User: The target is a group 1 truncated hemoglobin, or one domain of it: MADSLYERLGGHSTLFEAMHRLYEKMQKHPKISHYFENMDIESLTRKQVSFMTRAFGGSPPKEARSLKEIHDNLGISNHDFNVLISLMQETLIEMGIEIATQHEVLAIIENARDDIVKN
The starting binder is this nanobody: EVQLVESGGGLVQPGGSLRLSCTTSTSLSRFKVVGWYRQAPGKQRELVASIVLEGLKIYADSMKGRFTISRDNARNTVFLEMNNLTTEDTAVYYCNALEVTASYTEYNYWGQGTQVTVSS

The predicted pose of the binder on its target:
């Protein structure tokens, strides 16, 4: 049986670095940066790492809130989400993540679209 | 049950072009990633190109500029347009689709493959 996606990515440290880089890119992106005004990237990174650890088959700390609860009332559009997907791939490329693993990561993130996007 | 059926392979001269098609038995919207891999004799299967959902396209470095991947959701078909073919492109080409369930479990589906032979 193959290792989980979490393990193949490199575990917590790799996931933390990926999510931290992703949030920094989003905070600077002209289309979506307004969602992250006055936000602590370190805190956001920690919360997202916990969720993504579970989604990637790792053994996370307990997770209390759903994606829908966290993102409710933000007004995130499909176009905004597509920017997220693109920025995530850029991050994975910069970190030297194998293409097949990039596919799996992006597919899992895409699976969350309906819980994040408003209409 | 999910079925992927490739077509469009064949014999072509160097410098020529081919268009591969992969038709799925279910809606393409079911899959988060669709793409093409190839396997030449004596080599491991390698990525050629993929599409993440609605439009993020990924190509292996050696295919860049020569191959184009596209999808037609209405026809449940993924295409690979191959141009400027060389003998090094000779391989069996496989369609691949990646599904993610509501519980975040991933399933890969593979077609039977279609032979592409580039020979003068």
């Amino acid at each position: 049986m193959a290792d989980s996606l979490y393990e193949r990515l490199g575990g917590h440290s790799t996931l933390f670095e990926a999510m931290h880089r992703l949030y920094e890119k989003m905070q600077k992106h002209p289309k979506i940066s307004h969602y992250f005004e006055n936000m602590d990237i370190e805190s956001l990174t920690r919360k997202q790492v916990s969720f993504m650890t579970r989604a990637f088959g790792g053994s996370p700390p307990k997770e209390a809130r759903s994606l829908k609860e966290i993102h409710d009332n933000l007004g995130i559009s499909n176009h905004d989400f597509n920017v997220l997907i693109s920025l995530m791939q850029e991050t994975l490329i910069e970190m030297g993540i194998e293409i097949a693993t990039q596919h799996e990561v992006l597919a899992i993130i895409e699976n969350a679209r309906d819980d994040i996007v408003k209409n | 049950e999910v079925q992927l059926v490739e077509s469009g392979g064949g014999l072509v001269q160097p410098g020529g072009s081919l268009r591969l098609s992969c038709t799925t038995s279910t809606s393409l919207s079911r899959f988060k990633v669709v793409g093409w891999y190839r396997q030449a004799p004596g080599k491991q299967r390698e990525l050629v190109a993929s599409i993440v959902l609605e439009g993020l396209k990924i190509y292996a470095d050696s295919m860049k500029g020569r191959f184009t991947i596209s999808r037609d959701n209405a026809r449940n078909t993924v295409f690979l347009e191959m141009n400027n073919l060389t003998t090094e492109d000779t391989a069996v080409y496989y369609c691949n689709a990646l599904e993610v369930t509501a519980s975040y479990t991933e399933y890969n589906y593979w077609g039977q493959g279609t032979q592409v032979t580039v020979s003068s």
Where do they meet?

Reply: Mainly along the target helix carrying His103, Glu104, Leu106, Ala107, Ile108, Glu110 and Asn111, which meets all three CDR loops and the binder's framework Leu47. Numbering is sequential along each chain, with no antibody scheme. All structures and binding effects here are predicted, not measured.

User: Trial 1 makes the replacements Lys32Thr/Leu98Ile in the starting binder. What happens?

Reply: Predicted affinity falls sharply. In the starting design, binder Lys32 in CDR1 lies against target Ala107, Glu110 and Asn111, while binder Leu98 in CDR3 meets target Glu104 and Ala107. Both new side chains branch near the backbone and may fit the helix poorly, but the variant cannot be placed reliably, and neither replacement is isolated.

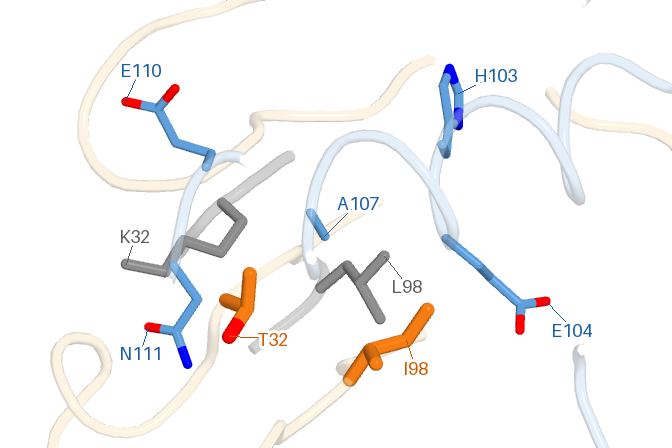
Lys32Thr/Leu98Ile, with old side chains gray, new ones orange, and target residues, including Glu104, Ala107 and Asn111, blue. Throughout, dashed lines are the polar contacts of just the one model drawn; the discussion ignores those that don't recur across predictions.

User: What about Lys32Val/Ile58Ser in trial 2?

Reply: This is a poorer predicted binder than the start. Besides changing Lys32, it removes the CDR2 isoleucine resting on target Gln89 and Ile99. A small, polar serine would probably cover that patch less well, though the new contacts are uncertain.

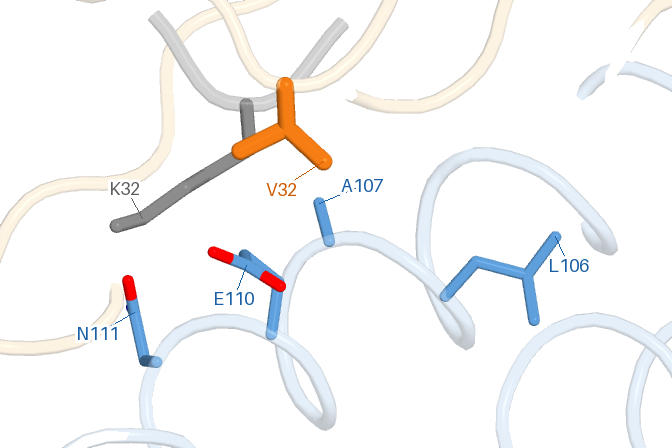
Lys32Val beside target Leu106, Ala107, Glu110 and Asn111.

User: And trial 3, Val33Asn/Leu53Tyr?

Reply: The pair is predicted to be strongly deleterious. Binder Val33 sits against target His103 and Ala107, and binder Leu53 against target Glu110. Burying a polar amide or accommodating a large ring could be costly, but no dependable arrangement emerges to distinguish these explanations.

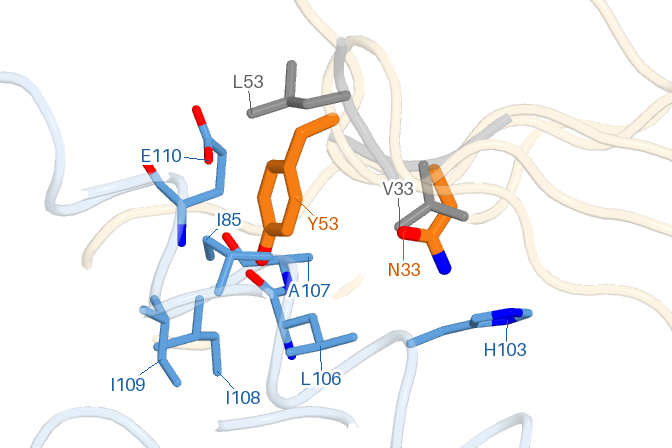
Val33Asn/Leu53Tyr laid onto the earlier pose, near target His103, Ala107 and Glu110.

User: Trial 4 combines Val33Tyr/Val52Tyr/Val100Asp/Glu106Lys. How does it fare?

Reply: Predicted affinity falls steeply. The binder's three valines cover target His103, Leu106, Ala107 and Asn111, and its Glu106 lies near the like-charged target Glu104. Lysine could relieve that repulsion, but two bulky rings and an acid in place of compact nonpolar groups may overwhelm any benefit. The variant's position is unresolved.

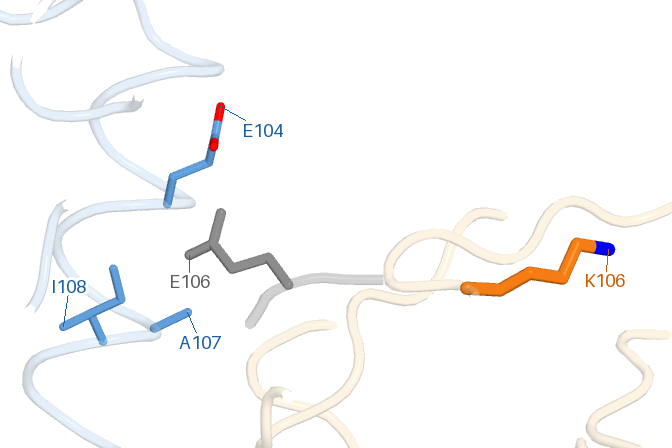
Glu106Lys laid onto the earlier pose, beside target Glu104, Ala107 and Ile108.

User: What does Ile58Arg do alone in trial 5?

Reply: It is predicted to diminish binding greatly, so the start remains the running best. The variant has no trustworthy placement, but a long, charged side chain plausibly suits the nonpolar target Ile99 much less than isoleucine does.

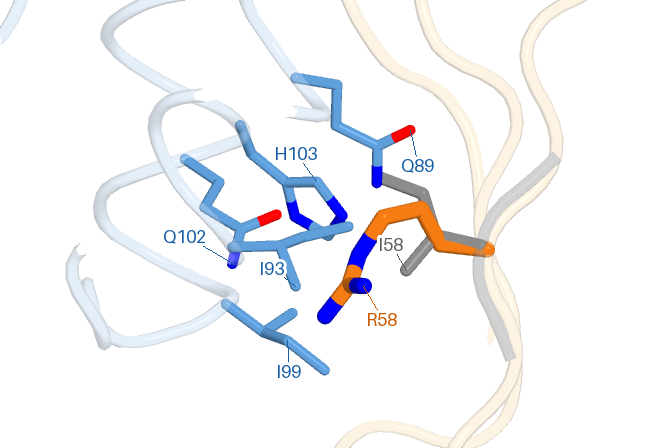
Ile58Arg laid onto the earlier pose, near target Gln89, Ile99 and Gln102.

User: Trial 6 is Lys32Gly/Glu106Met. What is the result?

Reply: The modelled interface improves, and this becomes the running best. Binder Met106 keeps the glutamate's contacts with target Glu104 and Ile108 without its negative charge. Binder Gly32 only grazes target Glu110, while binder Leu56 gains target Ile85 and binder Val100 gains target Ile108. Relief of repulsion is a reasonable explanation, though the two replacements cannot be credited separately.

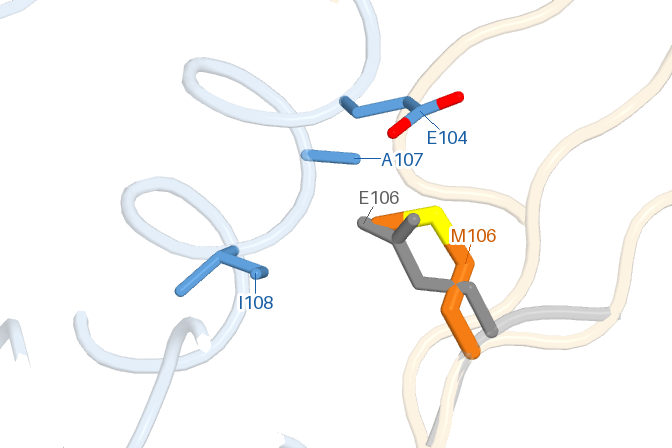
Glu106Met beside target Glu104, Ala107 and Ile108.

User: Building on that, what does Val100Leu do in trial 7?

Reply: It gives a much poorer predicted binder. Binder Val100 nestles against target Ala107, Ile108 and Asn111. Leucine is also nonpolar but reaches farther, perhaps too far for this space; where the variant would sit is unclear.

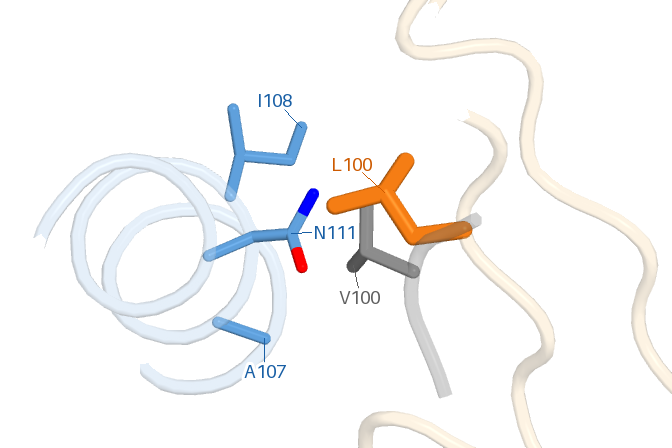
Val100Leu beside target Ala107, Ile108 and Asn111.

User: And Tyr104Gly in trial 8?

Reply: Predicted affinity falls a long way. Binder Tyr104 in CDR3 spans target Ala55, Pro61, Ile108 and Asn111. Glycine removes the ring covering this largely nonpolar patch and may also loosen the loop. No reliable complex is predicted.

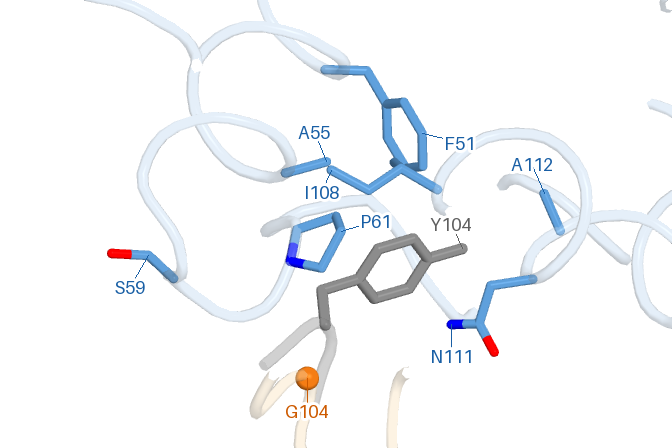
Tyr104Gly laid onto the earlier pose, near target Phe51, Ala55, Pro61 and Ile108.

User: Trial 9 makes Ile58Leu. What follows?

Reply: Predicted affinity rises substantially, and Leu58 is carried forward. In the running best, binder Ile58 meets only target Gln89; leucine also reaches target Ile99, Gln102 and Leu106. Its different branching apparently fits this patch better. Elsewhere, binder Val33, Leu47 and Glu54 gain target Leu106, Ala100 and Asn82, respectively, although binder Tyr37 loses a hydrogen bond to target His103.

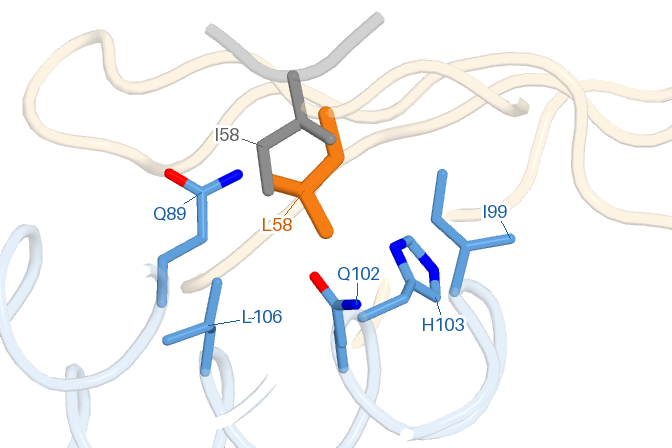
Ile58Leu among target Gln89, Ile99, Gln102 and Leu106.

User: How about Gly35Pro/Val100Thr in trial 10?

Reply: The modelled interface deteriorates badly. Binder Pro35 presses on target His103, which glycine only brushes, and binder Tyr37 and Asn96 lose their hold on that histidine. Binder Thr100 keeps target Asn111 but gives up Ala107 and Ile108, and binder Tyr104 loses target Asn111. Crowding by proline and the polarity of threonine could both contribute.

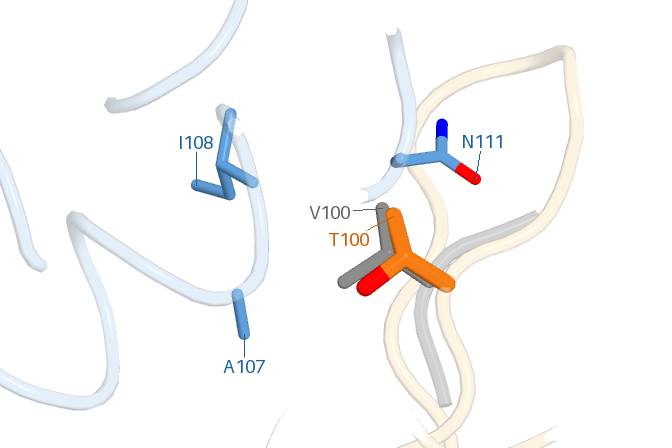
Val100Thr beside target Ala107, Ile108 and Asn111.

User: What comes of trial 11, Leu53Arg/Ser103Gly?

Reply: It is predicted to be about neutral, so neither replacement is kept. Binder Arg53 retains leucine's contact with target Glu110 and adds a salt bridge to it, perhaps offset by the nearby positive target Arg113. Binder position 103 only skims the target loop around Ser59 and Pro60 either way.

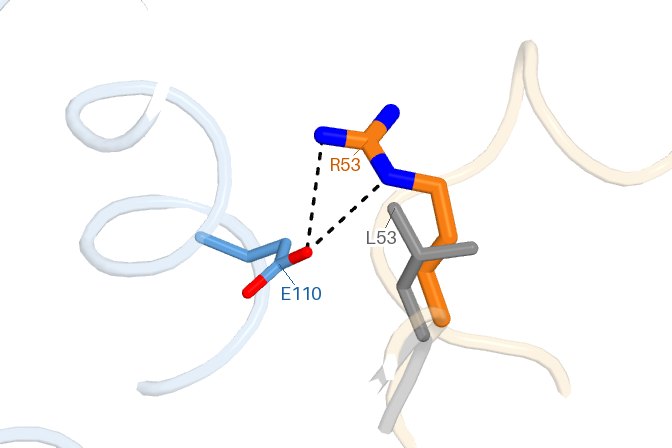
Leu53Arg beside target Glu110.

User: And trial 12, Lys57Gly/Leu58Met/Asn96Arg/Thr101Val?

Reply: Together they are predicted to diminish binding severely. The binder shifts: its residue 57 loses a backbone hydrogen bond to target Gln89, and its Met58 holds none of leucine's contacts steadily. Binder Arg96 trades a hydrogen bond to target His103 for a salt bridge with target Glu104, while binder Val101 keeps the backbone bond to target Asn111. Binder Val33 and Val52 also leave target Leu106. New CDR3 contacts with target Leu5 and Ala112 apparently cannot compensate.

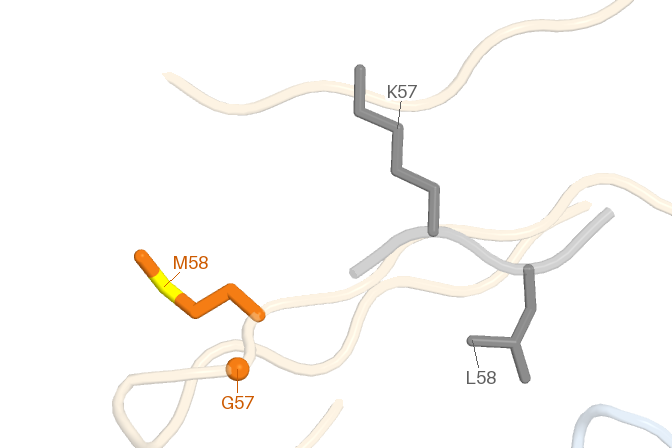
Lys57Gly/Leu58Met, with the old binder laid onto the new pose and no target residue close enough to draw.

User: Trial 13 is just Val33Ile. What changes?

Reply: Predicted affinity falls. Binder Ile33 retains target His103 and Ala107 but loses target Leu106, while binder Leu58 picks up target His103. The extra carbon may alter how the binder sits on the helix.

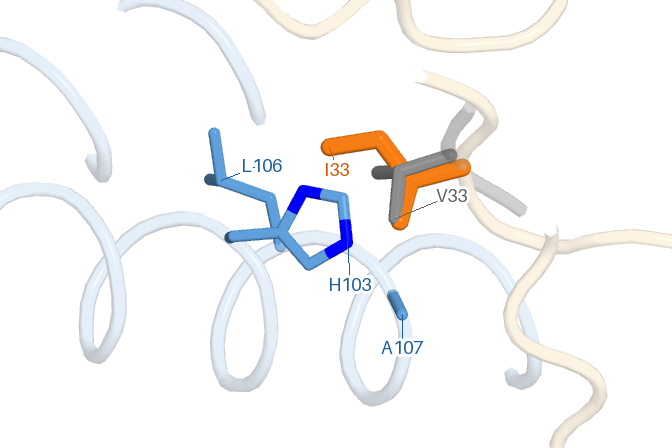
Val33Ile beside target His103, Leu106 and Ala107.

User: What about Gly32Lys/Val33Ile/Leu53Arg/Leu56His in trial 14?

Reply: This set is predicted to boost binding and becomes the running best. Restored binder Lys32 lies along target Ala107, Glu110 and Asn111, hydrogen-bonding to the last. Binder Arg53 forms salt bridges with target Glu110 and Asp114, though still near Arg113. Where binder Leu56 simply touches target Ile85 and Gln89, histidine keeps Ile85 and hydrogen-bonds to target Ser86 and Gln89. Binder Ile33 again loses target Leu106, and binder Glu54 loses target Asn82. The new polar contacts may outweigh those losses, but no single replacement can take the credit.

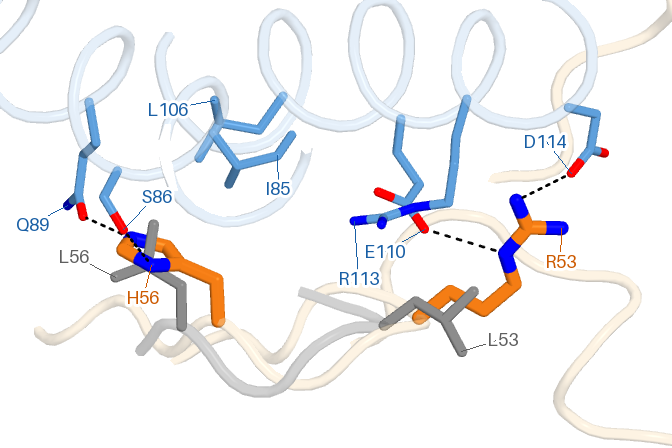
Leu53Arg/Leu56His near target Ile85, Ser86, Gln89, Glu110 and Asp114.

User: Trial 15 makes Ile33Leu/Arg53Asn/Asn96Ser/Val100Ile. How does it compare?

Reply: It is a far poorer predicted binder. Binder Asn53 hydrogen-bonds to target Glu110 but lacks the salt bridges, and binder Leu33 exchanges target Ala107 for Glu104. Binder Ser96, Tyr37 and Leu47 all lose target His103, while binder Ile100 keeps valine's partners. Lost charge pairing and a less enclosed histidine are plausible causes.

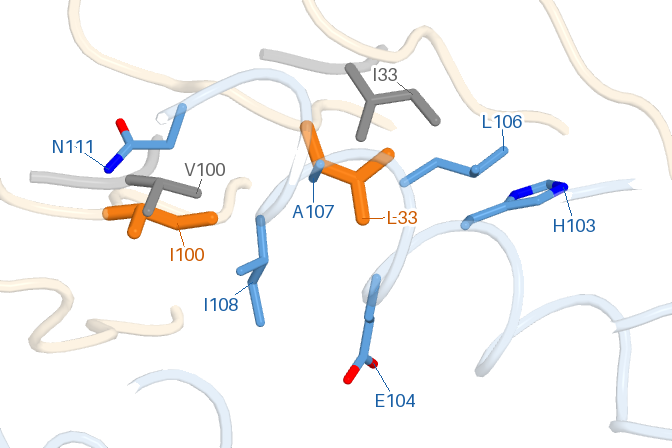
Ile33Leu/Val100Ile near target His103, Glu104, Ala107 and Ile108.

User: And Ser50Thr/Tyr104Val in trial 16?

Reply: These are predicted to be highly deleterious. Binder Ser50 hydrogen-bonds to target His103, and binder Tyr104 covers target Phe51, Ala55, Pro61, Ile108 and Asn111. Threonine may crowd the histidine, and valine lacks the ring's reach, but the variant's geometry is too uncertain to confirm either effect.

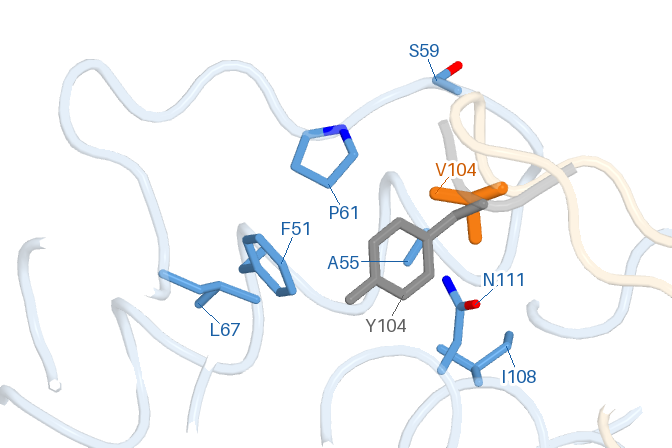
Tyr104Val near target Phe51, Ala55, Pro61 and Ile108.

User: Which design is best overall?

Reply: The one from trial 14, a far better predicted binder than the start, with a confidently modelled interface. It carries Val33Ile/Leu53Arg/Leu56His/Ile58Leu/Glu106Met: EVQLVESGGGLVQPGGSLRLSCTTSTSLSRFKIVGWYRQAPGKQRELVASIVREGHKLYADSMKGRFTISRDNARNTVFLEMNNLTTEDTAVYYCNALEVTASYTMYNYWGQGTQVTVSS

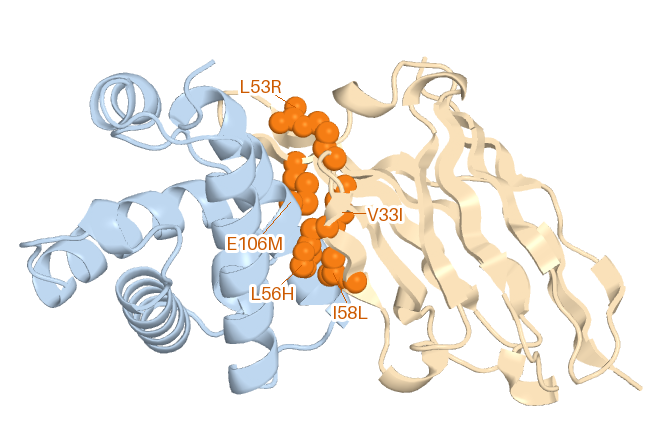
The final complex, with the target pale blue, the binder pale orange, and side chains that differ from the start as orange spheres.

User: What does this target want from a binder?

Reply: The predictions favor closely fitted nonpolar side chains along the target helix. That means leucine at binder position 58 against target Ile99 and Leu106, valine at binder 100 against target Ala107 and Ile108, and tyrosine at binder 104 reaching toward target Ala55 and Pro61. Single replacements support each choice. At binder 33, valine does better than isoleucine when compared alone, although the best design carries isoleucine.

With less certainty, since the evidence comes from combinations, they favor keeping target His103 surrounded by binder Tyr37, Leu47, Ser50, Asn96 and Leu98, and placing uncharged methionine at binder 106 beside target Glu104. Around this core, they favor binder Lys32 and His56 for hydrogen bonds, together with Arg53 facing the target's Glu110 and Asp114.

They disfavor arginine at binder 58, leucine at 100, losing the ring at 104, and combinations putting bulky or polar groups in place of the binder's valines on the helix. An added salt bridge does not guarantee higher predicted affinity, whereas a change in branching alone can move it greatly.